# A nanobody against a Pseudomonas response regulator

The starting design is a 115-residue nanobody (VHH), modelled against a helical face and an adjoining loop of a Pseudomonas response regulator. All structures and binding outcomes here come from computation, and none has been measured.

Target: MREFDAVTGVPLATEPARLKVLIAEDDELLRWIAEEVVEQLGLGVVSFECADEAITYMRANPDEVSMVVTDYIMPGELDGWEFAKQVCRKWPEVPVILTTGSAGESEGNIRFLQKPWQIGELTDLIRSAVAAIQRRQQR

Starting design: QVQLVESGGGLVQAGGSLRLSCAASGFTGDPILTAWYRQAPGKEREWVAAILVALGSIKYADSVKGRFTISRDNAKNTVYLQMNSLKPEDTAVYYCYVLHNGDYWGQGTQVTVSA

The two are predicted to dock like this:
């Protein structure tokens, strides 16, 4: 159990487990970069090398993942786009950041981030998603 | 134009040391990540050590922890790899890598560690 944020605006220990970001990325260094960003924001992280393992984790732990950051192209049966669509269908409150080598446009609860992404870009997208999630939880 | 120029490779006996350098030029602004990769004969290129430039975080592959040290001179846009306690299995072509507005690779420098 983590201590409370004394400022009283950030629910660290009073809420259910701290917000957790799931990362699906097959490149070890890119996965590490995303993990570092998430950790610097004070969030929990779980990461996988493929979407097949990521979706299995989410099915087994249906309330634990607050948002997803996934690569578009990964090895396995499920690519990142299909993974993102399944997340949006089965967990509609879970935003998805989809990273891609190609330009894309946001669609529904999926936000596209073009590679190579800047640390600040990913940070801003995660921070924005956290703020939206926290507002929903305060209702 | 963007250039990555590696230097410092060579032949060394097991237990010895080498220091690799990679001078980067032609970039505007700081890179996201700088790293060293290596490729041994018949093997795939593998990551060795990396720096996240903005965050200052450093990561090493398990096979080199405690023996290799990566560092960066931000003013010169130069990244270094100090390789100590070298083993024959460290024999490989070492590549400088920069992630910026794309992927950039050096031409590679050969490191050969004799028994």
């Amino acid at each position: 159990m983590r201590e409370f944020d004394a400022v009283t605006g950030v629910p660290l220990a009073t809420e259910p487990a701290r917000l957790k970001v799931l990362i699906a990325e097959d490149d070890e260094l890119l996965r590490w970069i995303a993990e570092e960003v998430v950790e610097q924001l004070g969030l929990g992280v779980v990461s996988f090398e493929c979407a097949d393992e990521a979706i299995t984790y989410m099915r087994a732990n249906p309330d634990e993942v607050s948002m997803v950051v996934t690569d578009y192209i990964m090895p396995g049966e499920l690519d990142g786009w299909e993974f993102a669509k399944q997340v949006c269908r089965k967990w509609p409150e879970v935003p998805v950041i989809l990273t891609t080598g190609s330009a894309g446009e946001s669609e529904g609860n999926i936000r596209f981030l073009q590679k190579p992404w800047q640390i600040g870009e990913l940070t801003d997208l995660i921070r924005s998603a956290v703020a939206a999630i926290q507002r929903r939880q305060q209702r | 134009q963007v250039q990555l120029v590696e230097s410092g490779g060579g032949l060394v006996q097991a237990g010895g040391s080498l220091r690799l350098s990679c001078a980067a030029s032609g970039f505007t602004g700081d890179p996201i990540l700088t790293a060293w990769y290596r490729q041994a004969p018949g093997k795939e290129r593998e990551w060795v050590a990396a720096i996240l430039v903005a965050l200052g975080s450093i990561k090493y592959a398990d096979s080199v922890k405690g023996r290799f040290t990566i560092s960066r001179d931000n003013a010169k846009n130069t990244v270094y790899l100090q390789m100590n306690s070298l083993k024959p299995e460290d024999t490989a072509v070492y590549y400088c890598y920069v992630l910026h507005n794309g992927d950039y690779w050096g031409q590679g420098t050969q490191v050969t560690v004799s028994a």

Numbering is sequential along each chain, rather than by an antibody scheme. The binder's CDR2 lies along a target helix, with A50 on L29, L52 against W32, I33, E36 and I119, and L55 against E36 and Q40. Binder S57 and K59 rest on target W32, and S57 hydrogen-bonds to E36. In CDR1, I32 meets target Q118 and I119, and L33 meets I33. Framework W47 covers target E28 and L29.

Each mutant is made from the working design, the best so far, and compared with it. Mutations always name binder residues.

## I32V, S57T and I58F

I32 touches target Q118 and I119, S57 touches W32 and bonds to E36, and I58 grazes W32. This mutant is predicted to bind on par with the working design, which stays. V32 keeps only I119, and T57 touches E36 without the hydrogen bond. Binder L33 gains target W32, perhaps offsetting these losses.

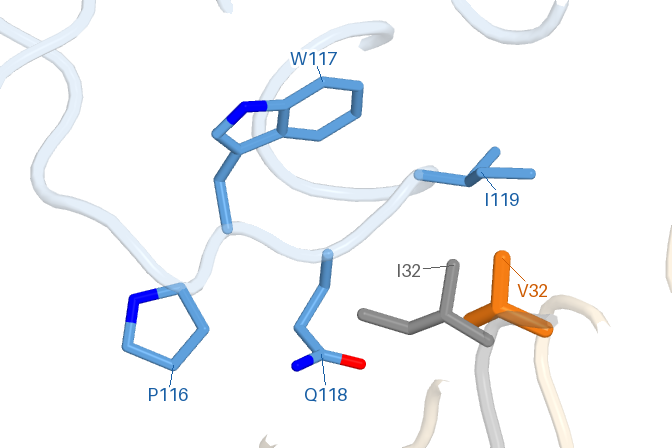
I32V beside target P116, W117, Q118 and I119, with the old side chain gray, the new one orange and the target's residues blue. Throughout, dashed lines are the polar contacts of just the one model drawn; the text counts only contacts that most of the models share.

## L33N and L52G

L33 contacts target I33, while L52 spans W32, I33, E36 and I119. Together the mutations greatly weaken predicted binding and are dropped. The model cannot place the binder reliably. Stripping hydrophobic side chains from the center probably explains this, though their separate effects are unknown.

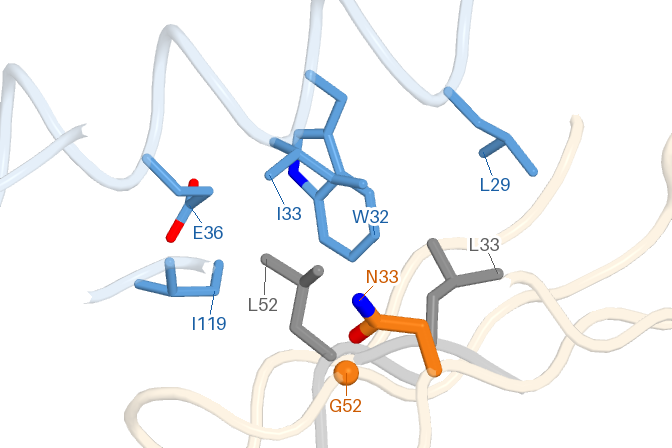
L52G and L33N, laid onto the earlier pose, with target L29, W32, I33, E36 and I119.

## I58T

I58 only brushes target W32. In the model, threonine here seems to hurt binding badly, so isoleucine stays. No dependable pose emerges, which so marginal a contact does not explain.

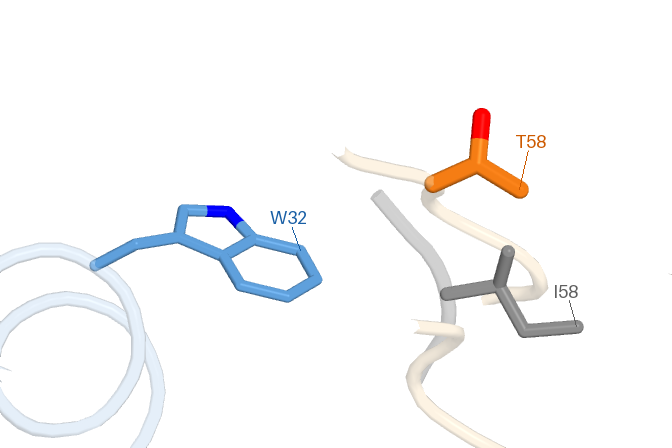
I58T beside target W32.

## L55R

L55 lies against target E36 and Q40. The arginine mutant is expected to lose much of its affinity and is discarded. Its placement is uncertain. Although E36 offers an opposite charge, this site may prefer a side chain that covers the helix to a flexible, charged one.

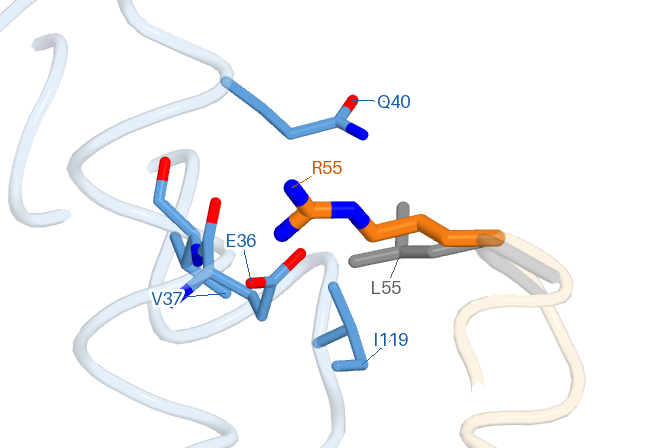
L55R, laid onto the earlier pose, with target E36, V37, Q40 and I119.

## A35Y

A35, in CDR1, has no lasting contact with the target. The mutant is predicted to bind less avidly than the working design and is set aside. Y35 reaches target L29, but binder A50 loses it, suggesting that the ring displaces an existing contact.

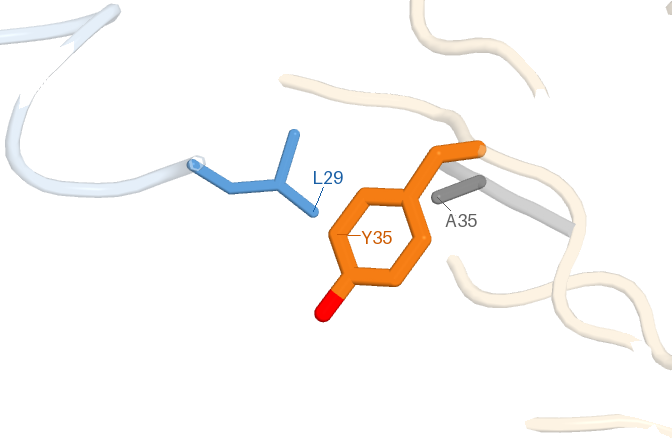
A35Y beside target L29.

## L33M and N101Y

L33 touches target I33, and N101 in CDR3 skims P116. With both mutations, binding is expected to be better, and this becomes the working design. M33 reaches L29 as well as I33, Y101 rests on Q118, and binder A50 gains W32. Flexible methionine and a broad ring plausibly cover more surface, but neither can be credited alone.

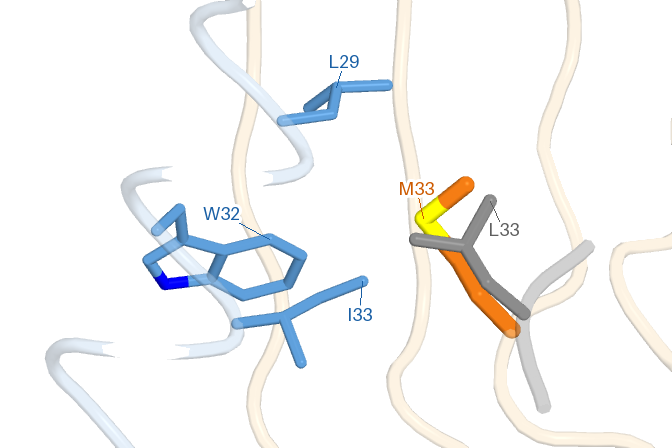
L33M among target L29, W32 and I33.

## L52W

L52 now sits against target W32, I33 and E36. The tryptophan mutant is predicted to bind far more weakly, so leucine stays. The model finds no convincing arrangement. The indole is probably too bulky for this central site.

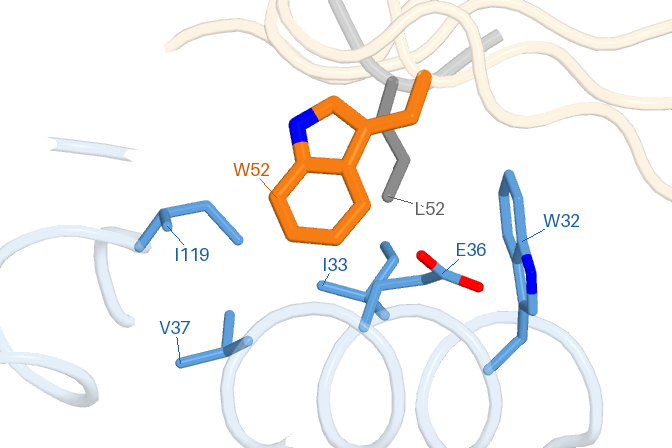
L52W with target W32, I33, E36, V37 and I119.

## L55Y

L55 still contacts target E36 and Q40. Tyrosine strengthens predicted binding and is carried forward. It keeps both contacts and adds V37. A flat ring with a polar tip seems suited to this partly hydrophobic, partly polar surface.

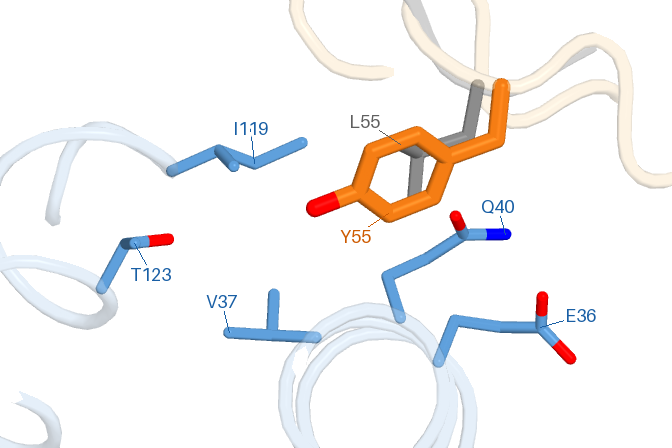
L55Y with target E36, V37, Q40, I119 and T123.

## I32V, Y55N and S57N

I32 touches target I33, Q118 and I119, Y55 covers E36, V37 and Q40, and S57 meets W32 and bonds to E36. The combination seems to hurt modelled binding severely and is dropped. The pose shifts, V32 retains only I119, and binder L52 loses I33. Both asparagines hydrogen-bond to E36, and binder K59 forms a salt bridge with E28, but these polar links apparently cannot replace the lost packing.

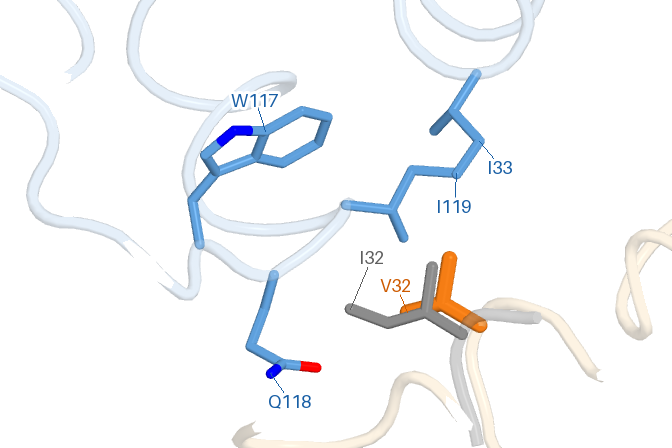
I32V with target I33, W117, Q118 and I119.

## I58T on the current working design

I58 again only grazes target W32. The mutant is expected to keep about the same affinity and is not adopted. T58 remains peripheral, while binder Y55 gains I119 and S57 loses W32. The same mutation was very costly earlier, so the interface with M33, Y55 and Y101 may be more tolerant.

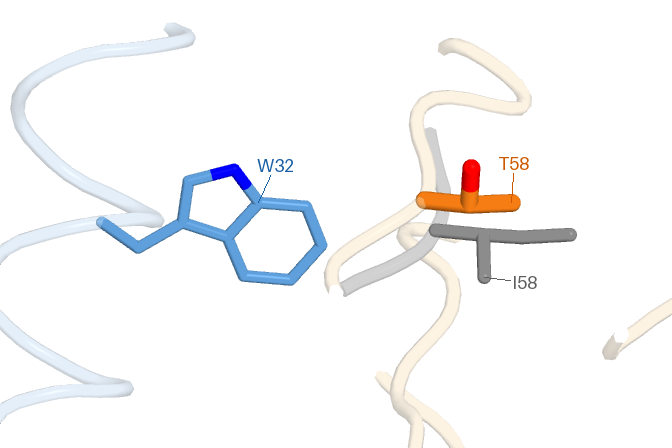
I58T next to target W32.

## A54G, L99N and G102A

These residues lightly touch the target: A54 at I119, L99 at L30 and I33, and G102 at P116. The mutant is predicted to bind far less avidly and is discarded. None of the replacements holds a steady contact, and binder A50 loses L29, although K59 pairs with E28. Light contacts may matter collectively, or exchanging glycines may alter the loops.

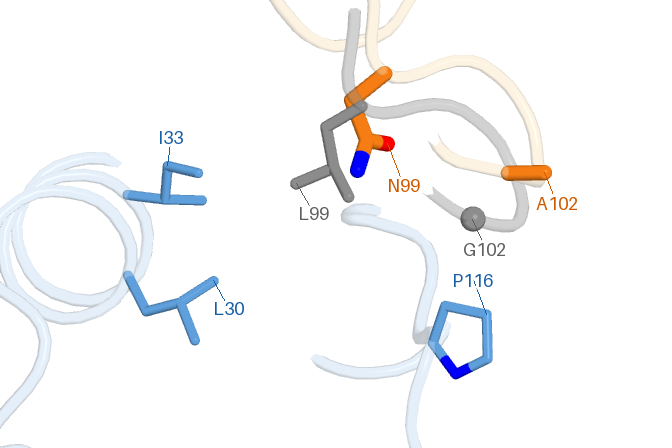
L99N and G102A with target L30, I33 and P116.

## I32T

I32 contacts target I33, Q118 and I119. With threonine, computed binding is comparable, and the working design stands. T32 touches only I119, suggesting that isoleucine's other contacts contribute little.

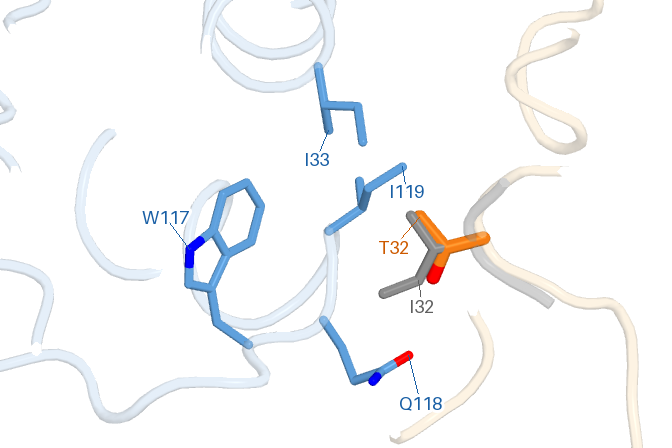
I32T with target I33, W117, Q118 and I119.

## A50S, Y55F and Y101Q

A50 touches target L29 and W32, Y55 covers E36, V37 and Q40, and Y101 lies on Q118. This mutant is predicted to show much weaker binding and is not kept. F55 preserves the ring's contacts and adds I119, but S50 loses L29 and Q101 merely skims P116 and Q118. Binder I32 also loses Q118, M33 loses I33, and W47 loses a hydrogen bond to E28. The interface seems to loosen broadly, with no single mutation clearly responsible.

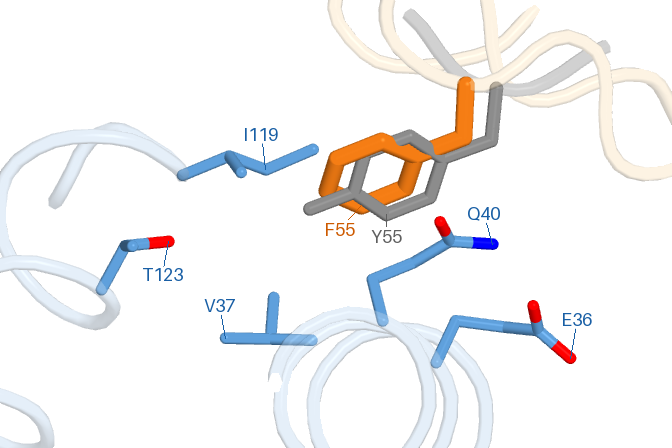
Y55F with target E36, V37, Q40, I119 and T123.

## I51A, Y55L and I58L

I51 and I58 brush target W32, while Y55 spans E36, V37 and Q40. The mutations weaken predicted binding and are dropped. A51 and L58 stay marginal, and L55 loses V37. This fits the earlier advantage of tyrosine, though the other mutations may contribute.

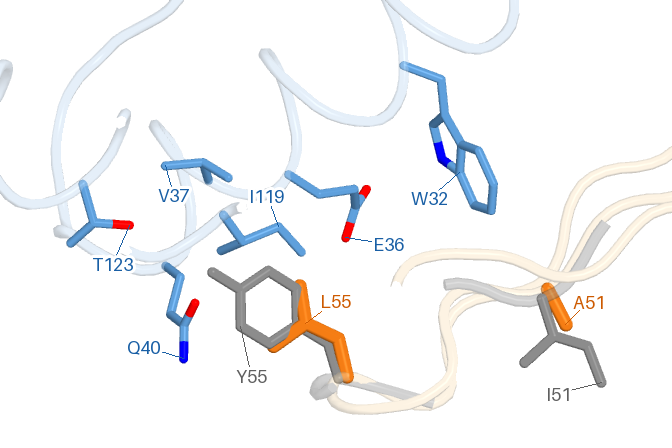
Y55L and I51A with target W32, E36, V37, Q40, I119 and T123.

## I32T, V53P and I58T

I32 meets target I33, Q118 and I119, V53 makes no steady contact, and I58 grazes W32. The trio seems to help modelled binding and becomes the working design. T32 keeps I33 and I119 and hydrogen-bonds to Q118, while binder Y55 gains I119 and S57 loses W32. Each threonine alone made little difference on the same background. P53 has no steady target contact, but it may stiffen CDR2 or act jointly with them.

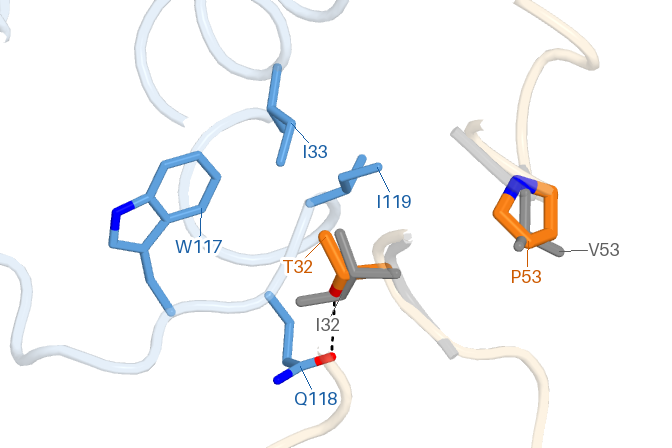
I32T and V53P with target I33, W117, Q118 and I119.

## A50S, L99W and G102M

A50 contacts target W32, L99 skims L30 and I33, and G102 skims P116. The mutant is expected to lose a great deal of affinity and is discarded. S50 keeps W32, W99 presses against L30, I33 and W117, and M102 finds no steady partner. Binder K59 pairs with E28, but T32 loses I33 and its bond to Q118, and W47 loses its bond to E28. Added bulk may pry these contacts apart.

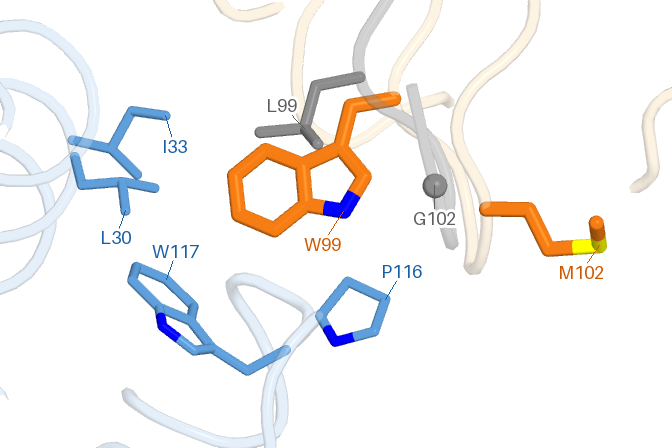
L99W and G102M with target L30, I33, P116 and W117.

## Y101R and G102Q

Y101 rests on target Q118, and G102 brushes P116. The mutant is predicted to bind about as well as the working design, which is retained. R101 keeps Q118, hydrogen-bonds to the P116 backbone and forms a salt bridge with E121, while Q102 stays marginal. The cost of shedding water may cancel the benefit of these polar links.

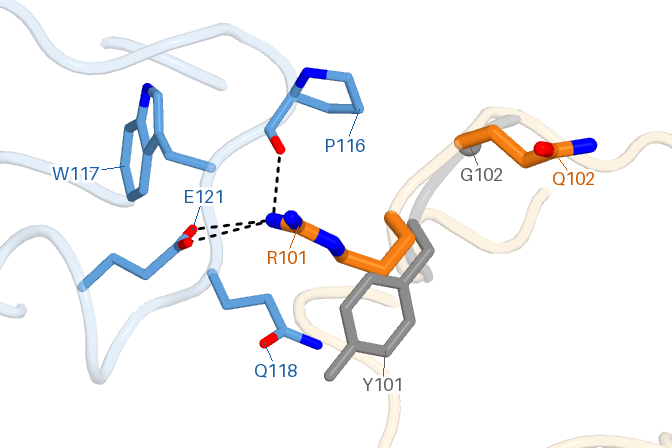
Y101R and G102Q with target P116, W117, Q118 and E121.

## The final design and what the target wants

The best design carries I32T, L33M, V53P, L55Y, I58T and N101Y. It is predicted to bind far better than the start, with a confidently modelled interface.

Final design: QVQLVESGGGLVQAGGSLRLSCAASGFTGDPTMTAWYRQAPGKEREWVAAILPAYGSTKYADSVKGRFTISRDNAKNTVYLQMNSLKPEDTAVYYCYVLHYGDYWGQGTQVTVSA

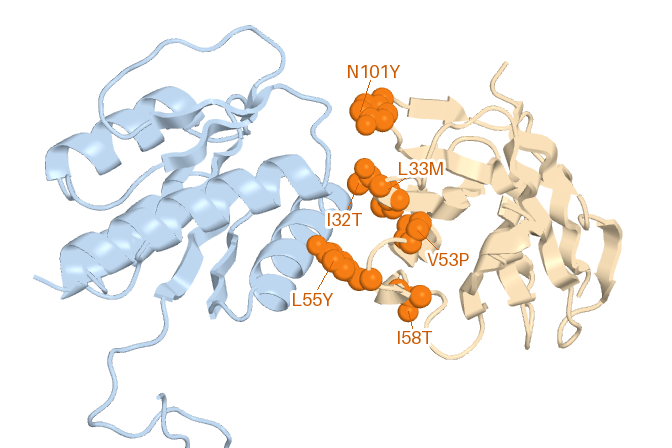
The final complex, with the target pale blue, the binder pale orange and side chains that differ from the start as orange spheres.

The predictions favor moderately sized hydrophobic side chains over target L29, W32 and I33, supplied by binder M33, A50 and L52. They favor tyrosine at binder 55, covering target E36, V37, Q40 and I119. Around this center, binder W47, S57 and T32 hydrogen-bond to target E28, E36 and Q118 respectively, and K59 rests on E28 and W32. Binder 101 suits a side chain that can lie along target Q118, such as tyrosine or, alongside Q102, arginine. P53 and T58 are supported as part of a combination with T32.

The predictions argue against tryptophan at binder 52, arginine at 55 and tyrosine at 35. Combinations that strip hydrophobic bulk from 33 and 52, or replace A50 or L99, also fare poorly. Extra polar links are no guarantee, since the salt bridge from binder K59 to target E28 appears in mutants with much weaker predicted binding. The modelled target favors additions that leave the central packing intact.